# Side-chain preferences at a nanobody interface with a Sphingomonas PqqD family protein

## The binding surface

The surface that the binder covers on this Sphingomonas PqqD family protein consists mainly of β-strands and adjoining loops near the N-terminus of the sequence shown. It combines aliphatic and aromatic side chains with exposed backbone groups. The binder is a 116-residue nanobody (VHH).

Target sequence: MPPTLSDRIVWQDVEGELVLFDLRDEKYHGLNPIASEIWRSIARGEDVDAIVDTLAACHDAPRATVAADVRAFVTQALADGLLEPDDQSR

Starting binder sequence: QVQLQESGGGLVQAGGSLRLSCVASGRASSNALSVWFRQAPGKERKFVAAIMDAGTKYAESVKGRFTISRDNAKNTVHLQMNSLKPEDTAVYYCHSIDIKTRSHYWGKGTQVTVSS

This is the structural model for those sequences.
């Protein structure tokens, strides 16, 4: 049930951080290092629990805190149109 | 300064194929995003295909028929268009985006006309 990347978003890695470009509204979105890791994991099709586990381990951080941060990123990215719901509301 | 020139357009019957090329002159970034757009008369410009380091993307209307590719040694991006339909008739534009500098370059376009 992970979200998927919006078809209108292209991106490049710029020195380890991602910069997204929205082909429709022509806006750029810079992602900080943690947000970039989340984006890459979603692009690989990883589910939210796997993303949280990986980040909590890598950053030696409480899982609950990381889960809240990942959820906040996903919520905002959905609102911004950067992500789409996985099943495509038909 | 980067200049883009499209070629390979023309008149073709439905079901046919064309291969578009976009050649960059001047100093081109190896990290630039390349995108093909098309614009039919009186219509808005529409996304067709993009190539990034992370992979390729296609508009739903061309998936399975069009293939974007890049030859960095020749500073060239290609769009292979198969199974062409009259609805594919448009001017095709090459668009290069250098994300690092936020620079955008457009070609002058090449006409593709698909007769029924």
């Amino acid at each position: 049930m992970p979200p998927t990347l919006s078809d209108r978003i292209v991106w490049q890695d710029v020195e380890g951080e991602l910069v997204l470009f929205d082909l429709r509204d022509e806006k750029y979105h810079g992602l900080n290092p943690i947000a970039s890791e989340i984006w890459r994991s979603i692009a690989r099709g990883e589910d939210v629990d796997a993303i949280v586990d990986t980040l909590a381990a890598c950053h030696d951080a409480p899982r609950a805190t990381v889960a809240a941060d990942v959820r906040a990123f996903v919520t905002q990215a959905l609102a911004d149109g950067l992500l789409e719901p996985d099943d495509q509301s038909r | 300064q980067v200049q883009l020139q499209e070629s390979g357009g023309g008149l073709v019957q439905a079901g046919g194929s064309l291969r578009l090329s976009c050649v960059a002159s001047g100093r081109a970034s190896s990290n630039a995003l390349s995108v093909w757009f098309r614009q039919a008369p009186g219509k808005e410009r529409k996304f067709v295909a993009a190539i990034m380091d992370a992979g390729t993307k296609y508009a739903e209307s061309v998936k399975g028929r069009f293939t974007i590719s890049r030859d960095n040694a020749k500073n060239t991006v290609h769009l292979q268009m198969n199974s062409l339909k009259p609805e594919d008739t448009a001017v095709y534009y090459c668009h290069s985006i250098d994300i690092k500098t936020r620079s955008h370059y457009w070609g002058k376009g090449t006409q593709v006309t698909v007769s029924s």

Residues are numbered sequentially along each chain, without an antibody numbering scheme. All structures and outcomes described here come from computational prediction and assessment of the interface, not from measurement.

In the starting model, the binder's CDR1 lies against target V10 and Q12, while CDR2 meets V10, W11 and the backbone of S6 and I9. CDR3 covers target Q12, V19, F21 and Y28, and binder V35, F37 and F47 gather around target L23. Each step edits the parent sequence, meaning the best design so far, and is compared with it.

## CDR3 and CDR2 at the aromatic side chains and strand edge

Step 1 makes the CDR3 edit R102Y. Of the two, the parent sequence and the variant, the better predicted binder is the parent. Binder R102 rests against target Y28, whereas the tyrosine variant cannot be placed reliably on the target. Arginine can lay its flexible chain and flat, charged tip along a ring, an arrangement that a stiffer aromatic side chain may not reproduce.

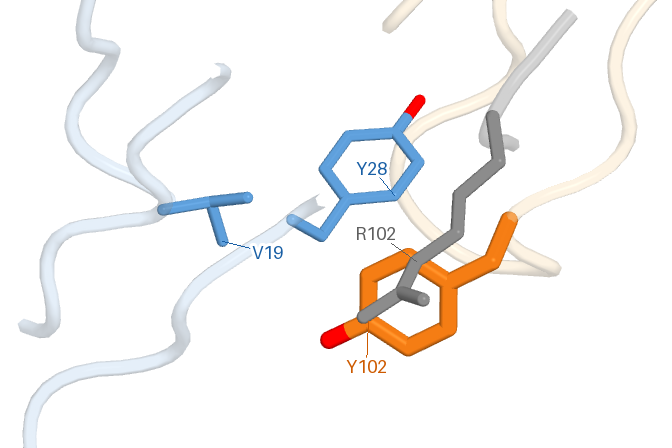
R102Y near target V19 and Y28, with the old side chain in gray, the new one in orange and target residues in blue. These views use one predicted model apiece and draw its polar contacts as dashes; some don't hold up in repeat predictions, and the text doesn't count them.

Step 2 combines K57Q in CDR2 with R102T in CDR3. Once these edits are introduced, the nanobody becomes a weaker binder in the prediction. In the parent, binder K57 hydrogen-bonds to the backbone of target S6 and I9, and R102 contacts Y28. The variant has no dependable binding geometry. Both edits shorten a side chain and remove a positive charge, and their effects cannot be separated.

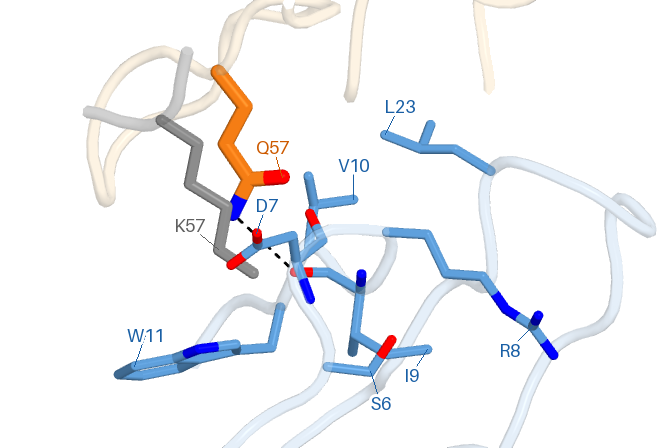
K57Q beside the target segment from S6 to W11.

Step 3 introduces M52L in CDR2. This variant is predicted to be a weaker binder than the parent sequence. Binder M52 lies against target V10 and W11, but with leucine the position of the nanobody is uncertain. Both residues are hydrophobic, so the slender, unbranched shape of methionine may be what suits this spot.

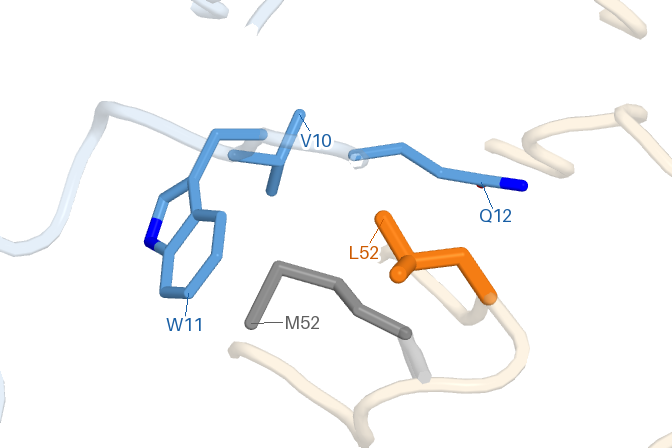
M52L with target V10, W11 and Q12.

## CDR1 beside target Q12

Step 4 tests N31D in CDR1. The variant's affinity for the target is estimated to be close to that of the parent sequence. Binder N31 and its replacement both make a backbone hydrogen bond to target Q12, and the added negative charge finds no new partner. The edit is not retained.

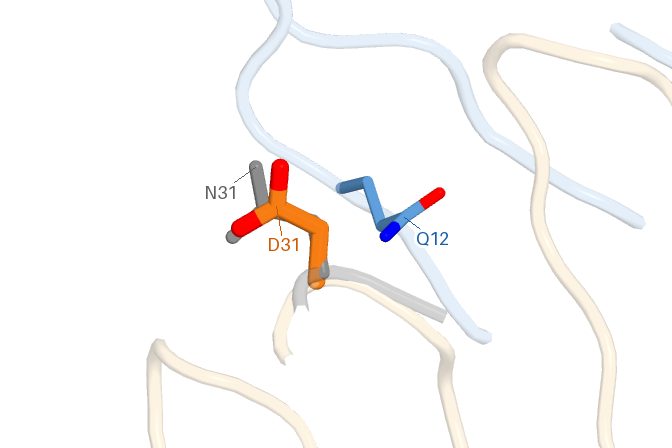
N31D next to target Q12.

Step 5 tests N31K at the same position. With this edit, the nanobody is expected to bind the target much as before. The backbone hydrogen bond to target Q12 again persists. Tolerance of either charge suggests that the side chain matters little to this contact. The parent sequence keeps N31.

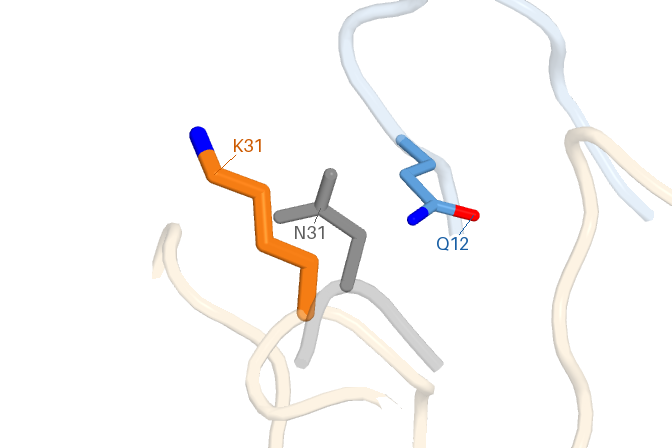
N31K next to target Q12.

## The loops around target W11, Q12 and Y28

Step 6 places R102W in CDR3. In terms of predicted binding, this is a step backward from the parent sequence. The contact between binder R102 and target Y28 gives way to a complex with no well-defined arrangement. As with tyrosine, offering Y28 another ring does not appear to substitute for arginine.

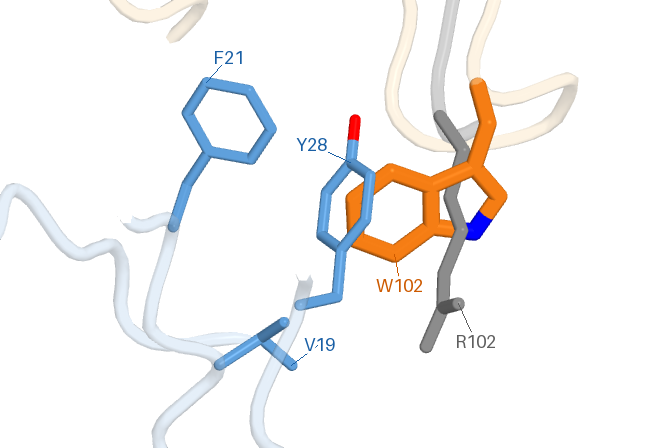
R102W near target V19, F21 and Y28, with the variant laid onto the earlier design's pose.

Step 7 makes the CDR2 edit D53S. Between the parent sequence and this variant, the prediction favors the parent. Binder D53 has no persistent contact with the target, yet the serine variant cannot be positioned with confidence. The contacts do not explain this, although the aspartate might help to shape its own loop.

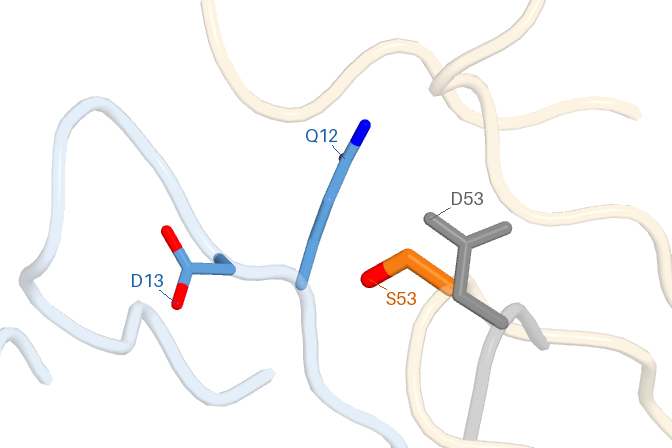
D53S in the vicinity of target Q12 and D13.

Step 8 introduces I99L in CDR3. Once it is in place, the nanobody becomes a tighter binder in the model. Binder I99 touches target Q12, V19 and Y28. Leucine keeps these partners, also reaches W11 and F21, and forms a backbone hydrogen bond to Q12, while binder L33 loses its contact with Q12. Moving the side-chain branch one carbon farther from the backbone probably lets the residue settle more fully into this largely hydrophobic patch. I99L is carried into the parent sequence.

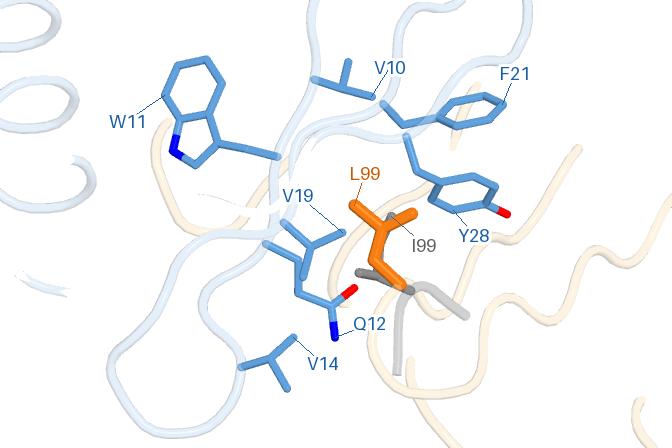
I99L among target W11, Q12, V19, F21 and Y28.

Step 9 repeats R102W, now alongside L99. The variant is computed to be a much weaker binder than the parent sequence. Binder R102 still lies against target Y28 in the parent, and tryptophan again leaves the complex unresolved. The preference for arginine thus holds with either isoleucine or leucine at position 99.

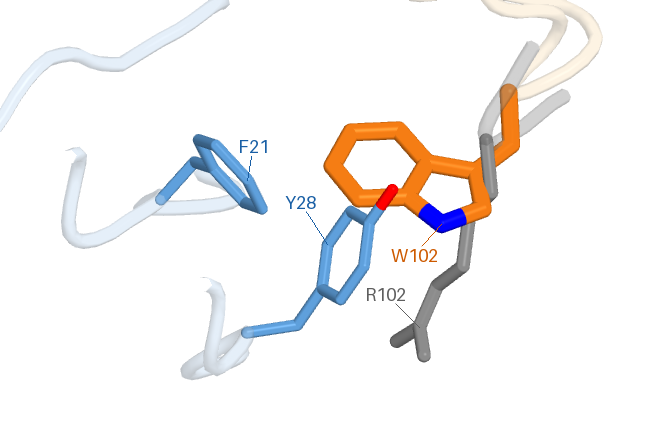
R102W near target F21 and Y28, with the variant superimposed on the earlier design's pose.

Step 10 pairs L33D in CDR1 with D98N in CDR3. The variant's affinity is estimated to be far lower than that of the parent sequence. In the parent, binder L33 contacts target V10 and binder D98 only grazes Q12. No reliable placement emerges for the variant. A carboxylate is a poor match for a valine surface, but the loss could arise from either edit or both.

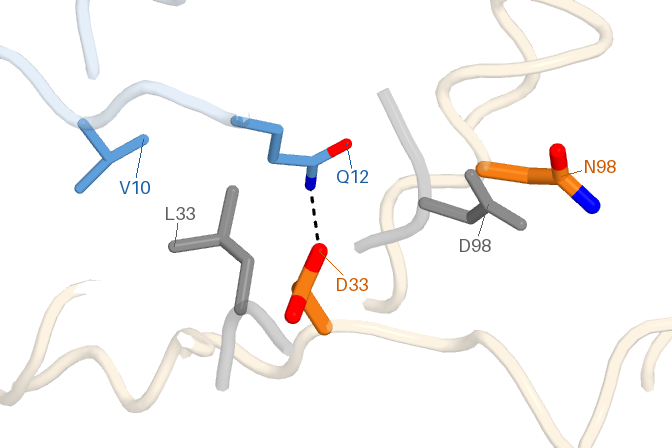
L33D and D98N with target V10 and Q12.

Step 11 combines A54E in CDR2 with K100R in CDR3. With these edits, the nanobody is predicted to bind the target more avidly. Binder A54 simply touches target W11, whereas E54 hydrogen-bonds to it and forms a salt bridge with R40 in a target helix, despite lying near the like charge of D13. Binder R100 keeps the contact that K100 makes with target V14 but loses the salt bridge to E15. The new glutamate interactions are a plausible source of the gain, though neither edit is tested alone. Both enter the parent sequence.

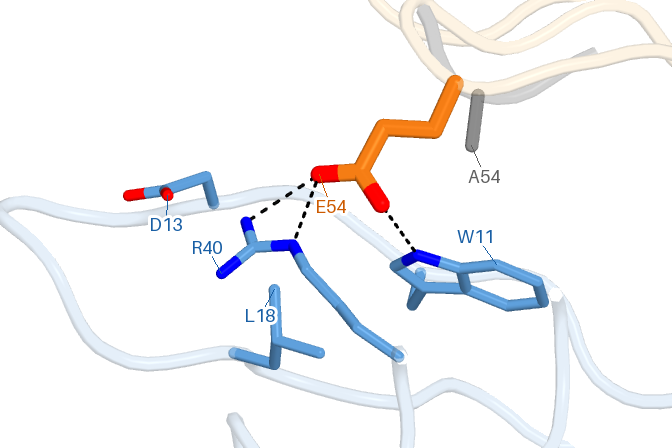
A54E with target W11, D13, L18 and R40.

## CDR2 and CDR3 across the strand surface

Step 12 joins K57Q in CDR2 to H104W in CDR3. For predicted binding, the pair is a large setback relative to the parent sequence. In the parent, binder K57 bonds to the backbone of target S6 and I9, while H104 lies against F21 and hydrogen-bonds to Y28. The variant's orientation on the target is uncertain. Lost charge at 57 or added bulk at 104 could each be responsible.

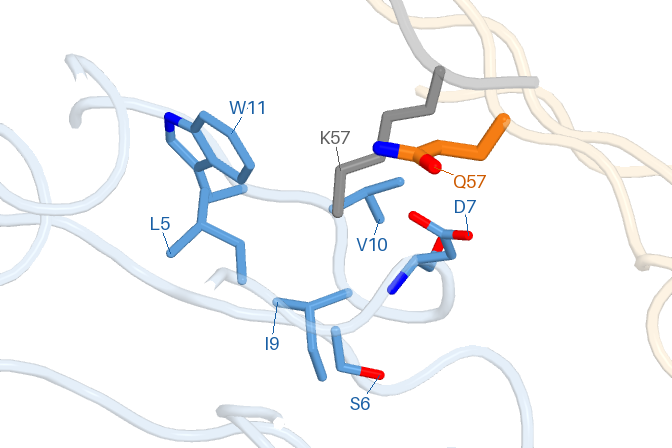
K57Q near target L5, S6, D7 and I9.

Step 13 makes the CDR3 edit D98T. Of the two sequences, the parent is by far the better predicted binder. Aspartate and threonine alike only brush target Q12. The visible change is in CDR2, where binder E54 now merely rests against target W11, losing its hydrogen bond, its salt bridge with R40 and its proximity to D13. D98 may therefore support the binding geometry indirectly, in a way its own contact does not reveal.

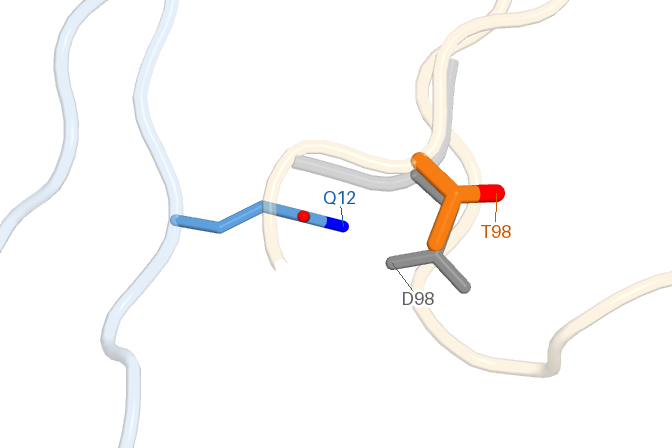
D98T beside target Q12.

Step 14 returns to M52L in the current parent sequence. Once it is introduced, the nanobody is modelled as a weaker binder. Leucine keeps the contacts with target V10 and W11, but nearby binder E54 moves away from D13 and loses its bonds to W11 and R40. A new salt bridge between binder framework residue R45 and target E26 apparently does not compensate. As in step 3, a branched side chain seems to fit less well, here perhaps by shifting CDR2.

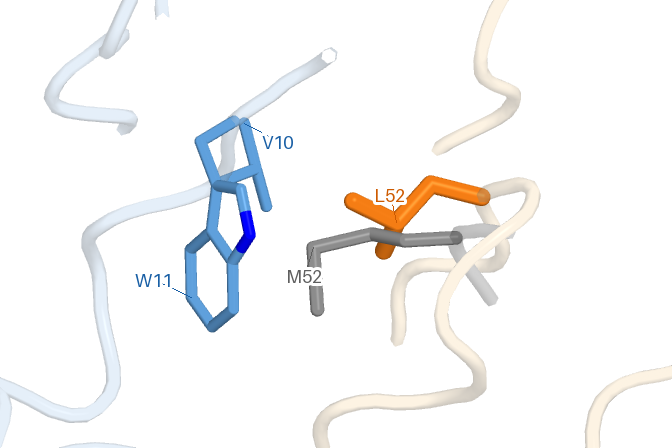
M52L against target V10 and W11.

Step 15 introduces H104E in CDR3. This variant is expected to be a weaker binder than the parent sequence. Glutamate preserves the contact with target F21 and the hydrogen bond to Y28, but brings a negative charge close to target E26. Elsewhere, binder F47 gains contact with target R8, while E54 leaves D13 and trades its bonds to W11 and R40 for simple contact with W11. Repulsion from E26 and the loss of those bonds may both contribute.

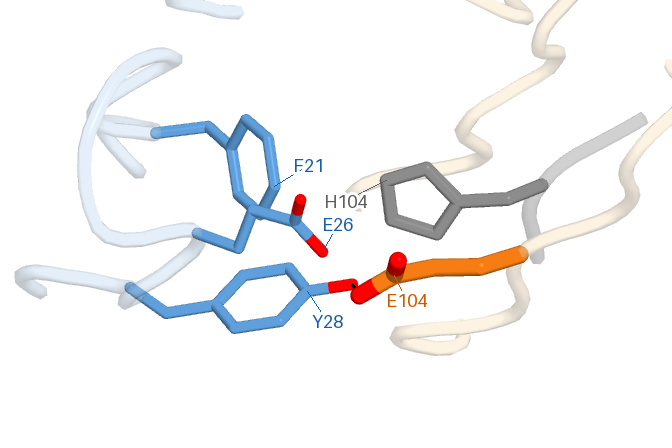
H104E with target F21, E26 and Y28.

## The nonpolar contacts at target V10, V19 and F21

Step 16 combines L33I in CDR1 with L99D in CDR3. The variant's affinity is estimated to fall far below that of the parent sequence. In the parent, binder L33 meets target V10, and L99 nestles among W11, Q12, V19, F21 and Y28. The variant yields no trustworthy complex. Burying aspartate in that patch is likely to be costly, although the contribution of L33I is unknown.

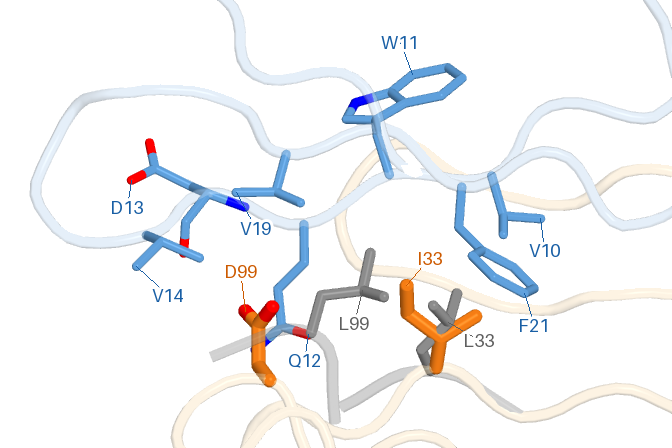
L99D and L33I near target V10, W11, Q12, V19 and F21, with the variant overlaid on the earlier design's pose.

Step 17 tests L33R in CDR1. With this edit, the nanobody is predicted to bind the target much less avidly. Binder L33 makes a nonpolar contact with target V10, and the arginine variant has no settled placement. A long, charged side chain probably fits this space poorly. The paired edits involving aspartate and isoleucine are consistent with a preference for leucine, but do not establish it.

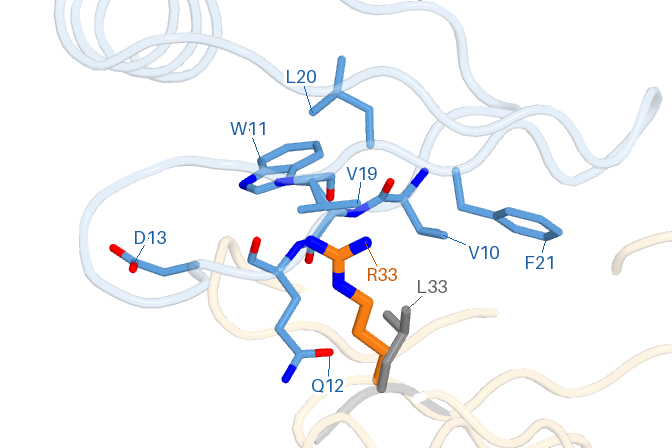
L33R near target V10, W11, Q12 and F21, with the variant laid onto the earlier design's pose.

## CDR2 at the target's N-terminal loop

Step 18 makes the CDR2 edit K57G. In terms of computed binding, this is a large step backward from the parent sequence. Glycine removes the side chain that reaches the backbone of target S6 and I9, and the complex can no longer be modelled with confidence. It also adds flexibility, which may compound the loss.

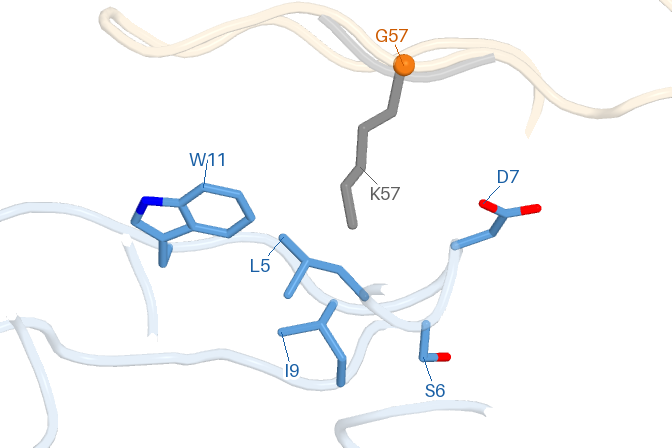
K57G near target L5, S6, D7 and I9, with the variant superimposed on the earlier design's pose.

Step 19 makes the edit K57R at the same position. Of the two, the parent sequence and the variant, the better predicted binder is the variant. Arginine keeps the hydrogen bonds to the backbone of target S6 and I9, adds one to that of L5, and lies against L5 and D7. Binder E54 also gains close contact with W11. The broad guanidinium group can donate to several backbone carbonyls at once. A preference for a long, cationic donor would also fit the glycine and glutamine variants. K57R is retained.

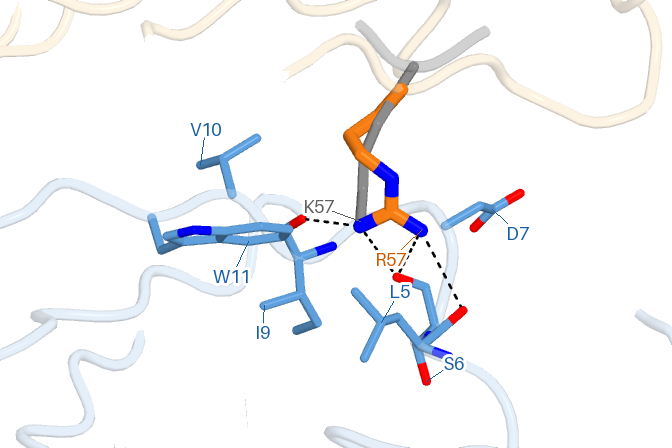
K57R with target L5, S6, D7 and I9.

## What the target favors

The best design overall carries A54E, K57R, I99L and K100R. It is predicted to bind far better than the starting nanobody, with moderate confidence in the modelled interface.

Final binder sequence: QVQLQESGGGLVQAGGSLRLSCVASGRASSNALSVWFRQAPGKERKFVAAIMDEGTRYAESVKGRFTISRDNAKNTVHLQMNSLKPEDTAVYYCHSIDLRTRSHYWGKGTQVTVSS

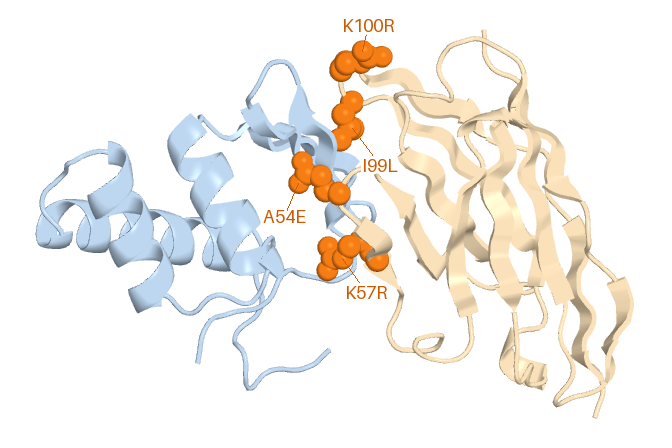
The whole final complex, with the target in pale blue, the binder in pale orange and side chains that differ from the start as orange spheres.

The predictions favor a hydrophobic center with polar anchors around it. Leucine at binder position 99 suits the patch formed by target W11, Q12, V19, F21 and Y28. Methionine is preferred at 52, against V10 and W11, and leucine serves best among the residues tried at 33, against V10. Binder I97 contacts target F21, and V35, F37 and F47 cover L23, but these positions are untested.

Around this center, the models favor arginine at 57 for the backbone of the target's N-terminal loop, arginine at 102 against Y28, and histidine at 104 beside F21 and Y28. Glutamate at 54, reaching W11 and R40, is favored together with arginine at 100, and its polar bonds disappear in several variants predicted to bind less well. Position 31 accepts either charge.

The predictions argue against aromatic replacements at 102, leucine at 52, removal of the long basic side chain at 57, and an acid at 104 near target E26. Charge at 33 or 99 also appears unfavorable, though the evidence at 99 comes from a paired edit. Binder D53 and D98 are best kept, since replacing either lowers predicted binding even though they make little or no contact with the target.